A loop glutamate, lying just ahead of a pair of histidines, marks the site where an antibody Fv is modelled against a PadR-like family transcriptional regulator from Halobacteria. All structures and binding effects described here are computed, and only experiment could confirm them.

Target sequence: MDDLTGFQRDILYVIAGGDQLNGLAIKAELEDYYETEVHHGRLYPNLDTLGNKGLIEKGEVDRRSNYYALMARGQREIKARQAWEEQYIALSTGESTAEESTDEDEGGDDTKTESTGGELAE

Starting antibody: VH: QVQLVQSGAEVKKPGASVKVSCKASGYSFDFSLMHWVRQAPGQGLEWMGRIIIRTGKKKYAPRLQDRVTMTRDTSTSTVYMELSSLRSEDTAVYYCARWDYDEYELTEYWGQGTTVTVSS VL: DVVMTQSPLSLPVTLGQPASISCKSSQSLVDSDGYLFLNWFQQRPGQSPRRLIYEMSTRLSGVPDRFSGSGSGTDFTLKISRVEAEDVGVYYCMQSLFGVLTFGQGTRLEIK

Computed backbone of the complex, before any changes:
């Protein structure tokens, strides 16, 4: 997780929360969160990077479509990250000393302003 | 061949609702998005919103969000657009459209359009 | 709200001559990576619309190369190098950057 950009981390969370999403669905979920277009030229290379790191797998839906799912390593890394984050998130207790520093998403924030591409999705 | 076939023309009174269907064939329906675009007589195109088929999540144009509902039925490969509290200015042709990106290119399919006439 | 303004609204053209359609956005359509979120659509008489160009200048498969798009930030142009009879119809620009899609009001191209 620490070697990922914020954008790559957001992709992992979307994949984890879905059921075998394809690139179009992942793109649309990110766009709803960011409230701007996510260009396919940004998304697909980052999906490949996550696959090469052994965090996600890519399966074939049909000739033009693939689905993405977490691998076992990806599941473990998300669980470990969530457990680490809970130490600093005061939303559940109100007394954590980490509350002021961990309320926000971490990582490469400067990559979150994307993007476009025409959307088929948006 | 990908096809989008829409339901037939409808005539409605002000205050009623209309539900237009768009049946898809020739592709993996679950892994697509569906947009709706309308066109009043002699006017330009207006985007109404879209639905993500895999998740059922929707995004609507702010101007219509209080009156439009989009749903899907994966067992029949059909998307629905319902517009409530109809007014005369809702008289238009309503199109469904599928816009697919892969890693390399955009492909695009449109339904034939459904004429909805709102008159007293 | 993003406003998309086209000019001219009516464009009579002689067969075989070039045509040019302008589209202006009230806001920049460039993202932080330099991608441009401007699209061009064509609607022939009695037909559903179809996209010609996305990302300002990229033609969809099957679109003749006589169609080209250009521009920067807020000012965009669709050019037809040599108008053919099949090019009659209405042309729309559309922005896709800001979470909602916005069409221009359309330019009607006619053969004079």

Antibody residues carry the prefix H: for the heavy chain or L: for the light chain, and are numbered sequentially along each. Unprefixed residues, such as that glutamate, E37, and the histidines H39 and H40, belong to the target. Each candidate is built on the incumbent, the best design so far.

In the first candidate, H:L33->V with H:D102->N and L:F37->Y is a predicted loss for binding. The CDR-L1 tyrosine adds contact with H39 to that with E37, but the shorter valine in CDR-H1 hardly reaches L24, against which the leucine rests. The antibody also shifts, and H:R54 loses its packing against L21. Poorer hydrophobic contact may be the cost, and the starting design stays.

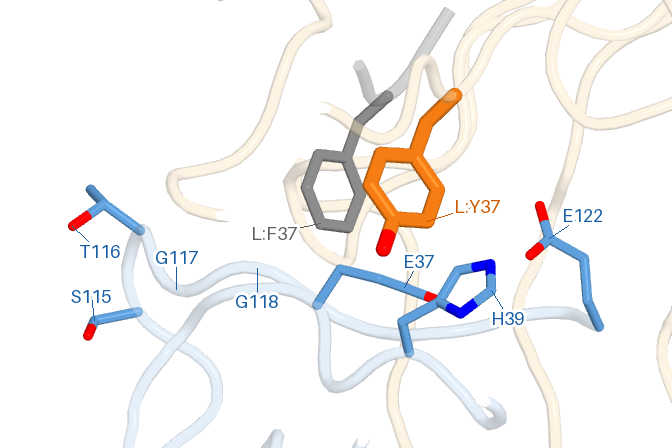
L:F37->Y beside E37 and H39, with the old side chain in gray, the new one in orange and target residues in blue. Only one of the repeated predictions is pictured each time, with dashes for its possible hydrogen bonds; the text counts only contacts that most of the models share.

As I read the prediction, H:F31->L with H:D100->M and H:Y101->W is a large loss for binding. Leucine keeps the phenylalanine's contacts with N22 and V61, and methionine, like the aspartate, only grazes the target. Tryptophan retains H40 and adds L24 as the pose moves. These contacts do not explain the loss, and the candidate is dropped.

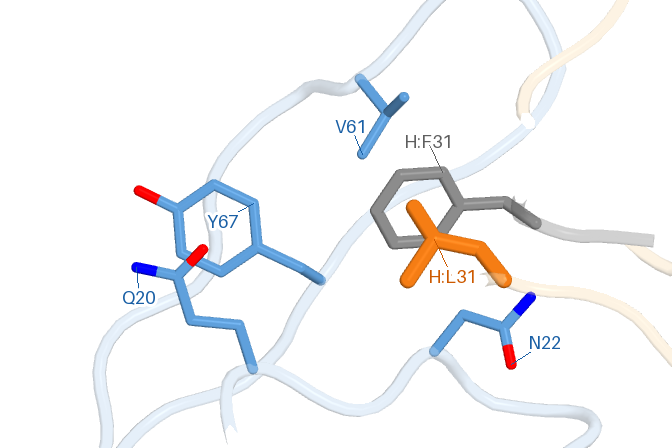
H:F31->L near target Q20, N22, V61 and Y67.

Judged against the incumbent, the variant with L:F37->Y, L:E55->Q and L:G99->L has a looser predicted hold. Tyrosine again reaches H39, glutamine preserves the glutamate's hydrogen bond to that histidine, and leucine lies against E35 and makes a backbone hydrogen bond that glycine lacks. The pose shifts, but nothing in these contacts accounts for the decline. None of the substitutions is kept.

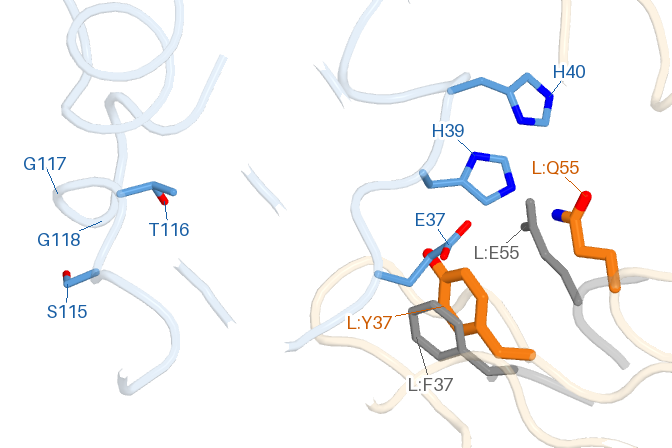
L:F37->Y and L:E55->Q near target E37, H39 and H40.

H:S28->W with H:D100->F is a large computed loss for binding. The new rings settle against V61 and L24 respectively, which the small polar side chains only brush. Meanwhile the antibody moves and H:R54 leaves L21. The added bulk may buy local contact at the expense of overall fit, and the incumbent stands.

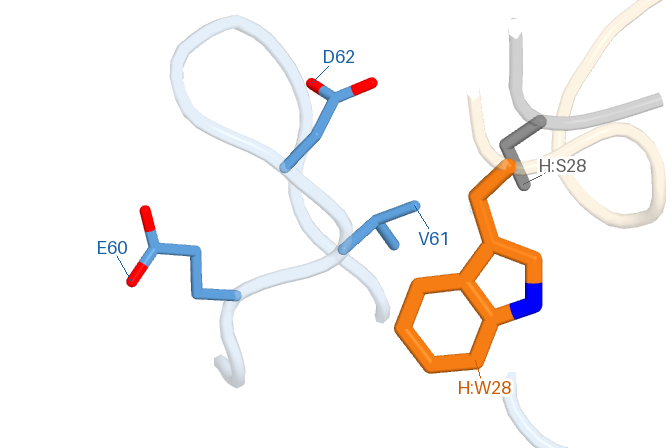
H:S28->W near target E60, V61 and D62.

The way I see it, H:K57->T with L:S96->T and L:F98->R is a predicted gain for binding. In CDR-H2, threonine exchanges the lysine's salt bridge to the helical residue E29 for a hydrogen bond. In CDR-L3, the other threonine hydrogen-bonds to E37, which serine scarcely meets, while position 98 stays at the fringe of E35. In the adjusted pose, H:I52 reaches E29 and H:Y101 bonds to H40. A shorter residue at 57 may let the helix sit closer, though the credit cannot be divided. All three substitutions enter the incumbent.

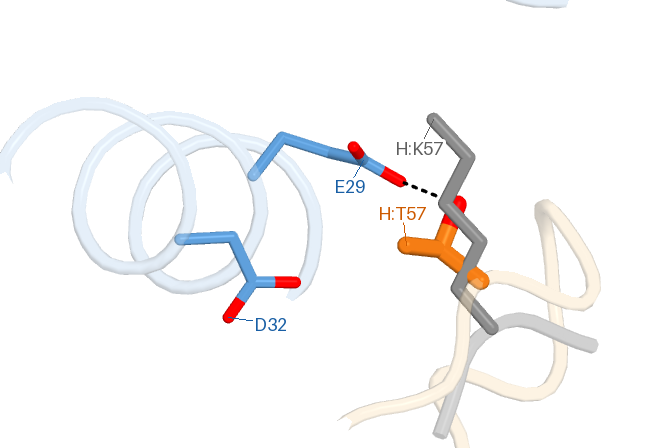
H:K57->T near target E29 and D32.

Against this new incumbent, the variant with H:S28->I and H:R54->Q has a firmer modelled hold. Isoleucine gives up the serine's hydrogen bond to D62 for glancing contacts. Glutamine forfeits the arginine's bonds to D19, keeps L21 and the Q20 backbone, and gains a hydrogen bond to the N22 backbone. H:F31 loses its own bond to N22 but reaches S65, H:Y101 trades its H40 bond for contact with E37, and H:D102 meets L24. Better packing across the site plausibly outweighs the lost polar contacts, and both substitutions are carried forward.

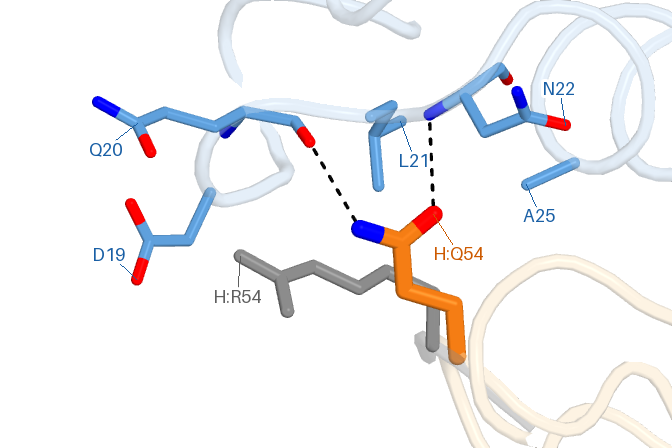
H:R54->Q near target D19, Q20, L21, N22 and A25.

L:F37->Y with L:T96->S is predicted to be binding-neutral. Either ring covers E37 and H39, so the hydroxyl appears to add little. Serine loses the hydrogen bond to E37, which suggests that this bond is dispensable here. The incumbent is unchanged.

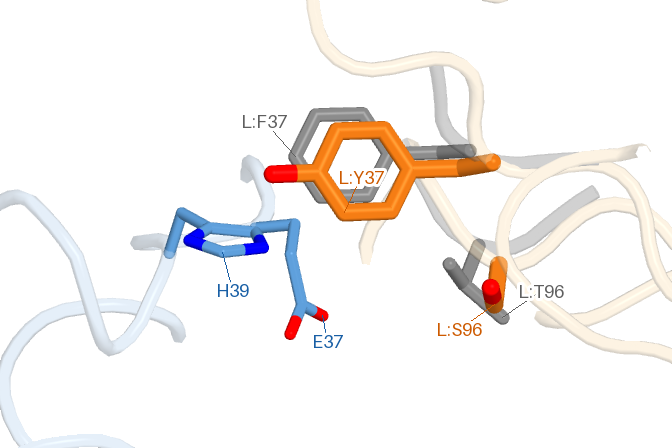
L:F37->Y and L:T96->S near target E37 and H39.

On my reading, H:E105->S with L:F37->A is a large predicted loss for binding. Position 105 only skims R64 with either side chain, whereas alanine removes the ring that lies against E37 and H39. The acidic L:D31 ends up near E37, and heavy-chain packing against L24, E37 and S65 falls away. The missing ring is the likelier cause, although it is not tested alone, and the pair is discarded.

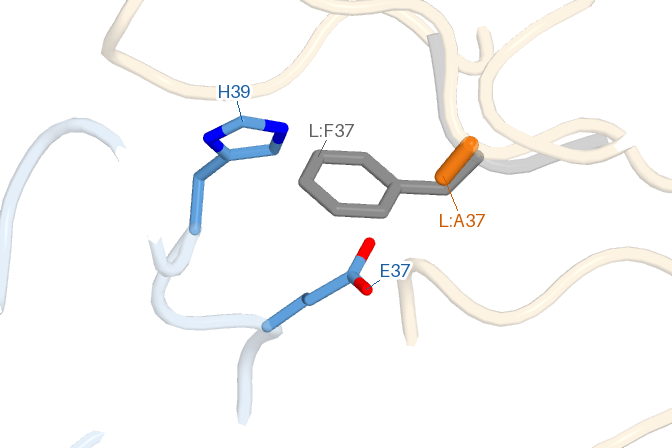
L:F37->A near target E37 and H39.

Compared with the incumbent, the candidate with H:Y101->W and L:L60->A has a looser expected hold. Tyrosine spans E37, H39 and H40 and hydrogen-bonds to H39, while tryptophan engages only H40. Neighbouring H:D102 loses its contacts with L24 and H40, and new salt bridges from CDR-H3 to K58 and R64 apparently fail to compensate. Because light-chain position 60 has no stable contact in either form, suspicion falls on the larger ring. Neither change is retained.

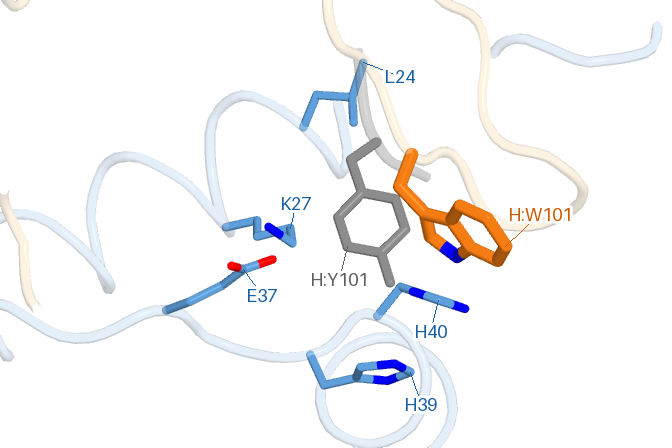
H:Y101->W near target L24, K27, E37, H39 and H40.

H:D102->T with L:F37->R is a large loss for predicted binding. Threonine touches R64 but lacks the aspartate's salt bridge to it, its backbone bond to H40 and its contact with L24. Arginine still meets E37, yet leaves H39 and brings positive charge near K27. Either change could be responsible, and both are rejected.

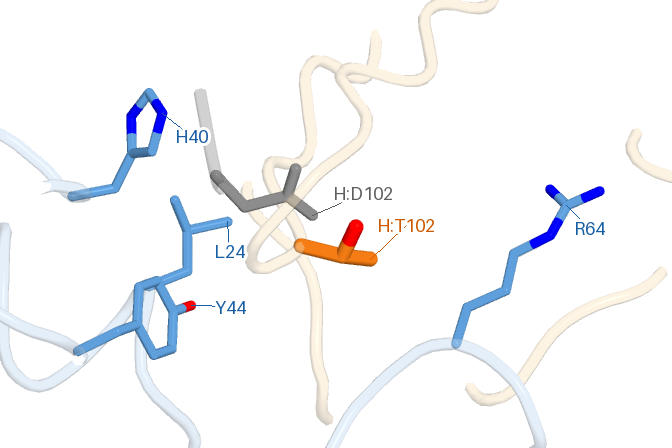
H:D102->T near target L24, H40, Y44 and R64.

As I see it, H:Q54->R with H:T57->K and H:Y104->D is a computed loss for binding. Lysine recovers its salt bridge to E29, but H:T55 no longer rests on that residue. Arginine holds only the Q20 backbone, without the glutamine's contacts with L21 and N22, and aspartate abandons the tyrosine's packing against R64. Complementary charge seems a poor exchange for close fit here, so the incumbent keeps its neutral residues.

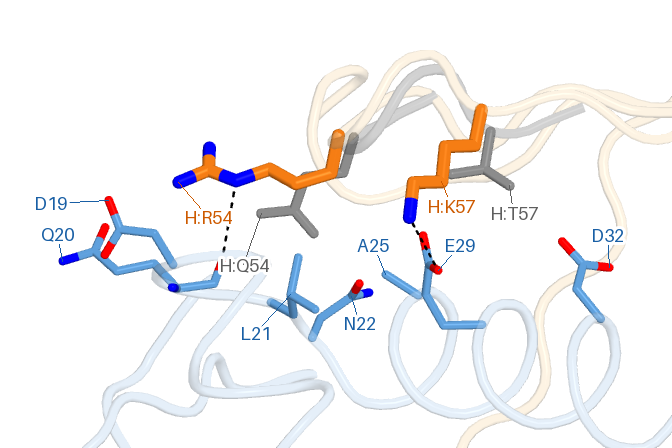
H:Q54->R and H:T57->K near target Q20, L21, N22, E29 and D32.

Beside the incumbent, the variant with H:L33->V and L:R98->Y has a predicted hold that is neither firmer nor looser. Valine draws back from L24 and A28, perhaps offset by new CDR-H2 contacts with D19 and D32. Tyrosine, like arginine, merely brushes E35. The pair is not adopted. Since H:L33->V and L:F37->Y have now each appeared in a neutral candidate, H:D102->N becomes a suspect in the first candidate, although the backgrounds differ.

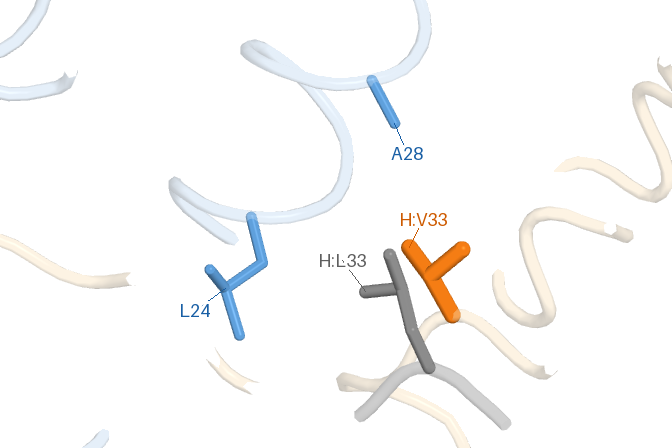
H:L33->V near target L24 and A28.

L:F37->N with L:E55->N is a large predicted loss for binding. In the incumbent, the phenylalanine covers E37 and H39, and the glutamate hydrogen-bonds to H39. The candidate cannot be placed reliably on the target, so its contacts are unknown. Shortening both side chains may leave the histidine unsupported, and the incumbent remains.

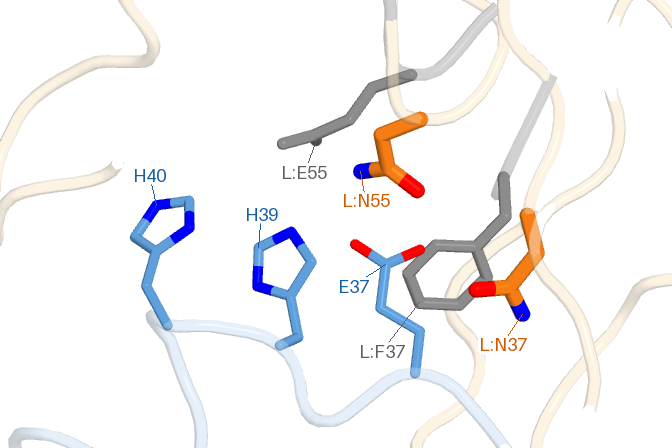
L:F37->N and L:E55->N with target E37, H39 and H40.

To my eye, L:R98->Y with L:G99->R is a modelled gain for binding. Where glycine hardly meets the target, arginine lies along E31, E35, T36 and E37, forms salt bridges with E31 and E37, and bonds backbone to backbone with E35. Tyrosine now rests on T36, and H:K59 pairs with E35. These gains appear to outweigh the nearness of K27 and some lost packing against L24, E37 and H39. The tyrosine's earlier appearance in a neutral candidate points to the arginine, though the two may cooperate. Both join the incumbent.

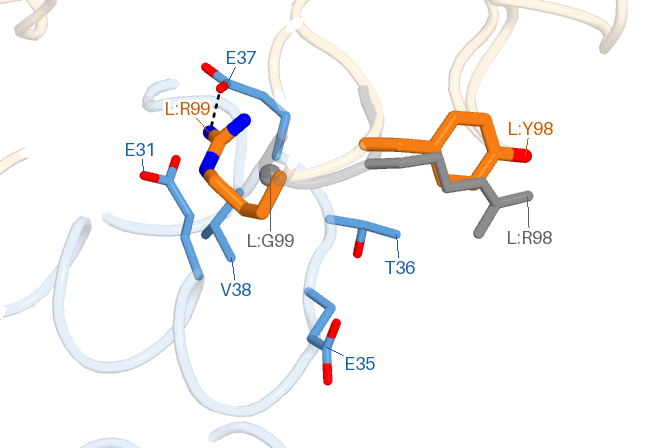
L:G99->R and L:R98->Y near target E31, E35, T36, E37 and V38.

Judged against that incumbent, the variant with H:I28->L, H:D102->S and L:R99->Q has a far looser predicted hold. Leucine gains contact with V61 and D62, but serine loses the aspartate's contact with L24. Glutamine keeps the backbone bond to E35 without the salt bridges to E31 and E37, and H:K59 parts from E35. Leucine at position 99 makes the same backbone bond in an earlier rejected candidate, which suggests that the arginine's charge and reach matter more than that bond. These substitutions are set aside.

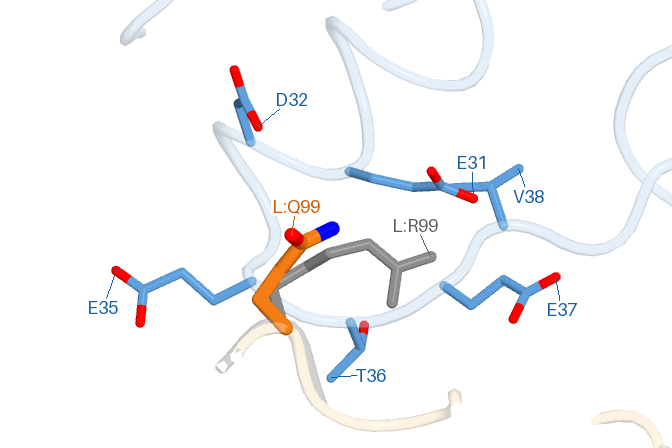
L:R99->Q near target E31, D32, E35, T36 and E37.

The best design overall therefore carries H:S28->I, H:R54->Q, H:K57->T, L:S96->T, L:F98->Y and L:G99->R. It is predicted to bind far better than the starting antibody, and its interface is modelled with confidence.

Final antibody: VH: QVQLVQSGAEVKKPGASVKVSCKASGYIFDFSLMHWVRQAPGQGLEWMGRIIIQTGTKKYAPRLQDRVTMTRDTSTSTVYMELSSLRSEDTAVYYCARWDYDEYELTEYWGQGTTVTVSS VL: DVVMTQSPLSLPVTLGQPASISCKSSQSLVDSDGYLFLNWFQQRPGQSPRRLIYEMSTRLSGVPDRFSGSGSGTDFTLKISRVEAEDVGVYYCMQTLYRVLTFGQGTRLEIK

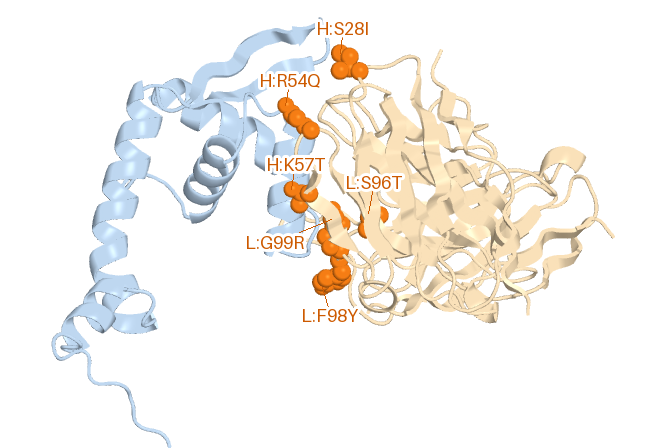
The whole final complex, with the target in pale blue, the antibody in pale orange and the side chains that differ from the start as orange spheres.

Against this target, the predictions favor a binder that encloses the loop from E35 to H40. They prefer an aromatic ring at L:37, either phenylalanine or tyrosine, and a tyrosine at H:101, with L:Y35 and the hydrogen-bonding L:E55 also attending to H39. A long, positive side chain at L:99 suits the acidic pair E31 and E37, while the CDR-L3 backbone bonds to the loop's own. Along the adjoining helix, H:R50 pairs with D32 and H:I52 supplies hydrophobic contact, but neutral polar residues are favored at H:57, facing E29, and at H:54, facing the backbone of Q20 and N22. H:F31 covers N22 and V61, and aspartate is best retained at H:102, since every candidate that replaces it fares worse.

The predictions argue against small or charged replacements for the L:37 ring, tryptophan at H:101 and bulky hydrophobic residues at H:100. Each of these preferences is inferred from substitutions made in groups, and together they suggest that an added contact or salt bridge helps only when the rest of the interface still fits.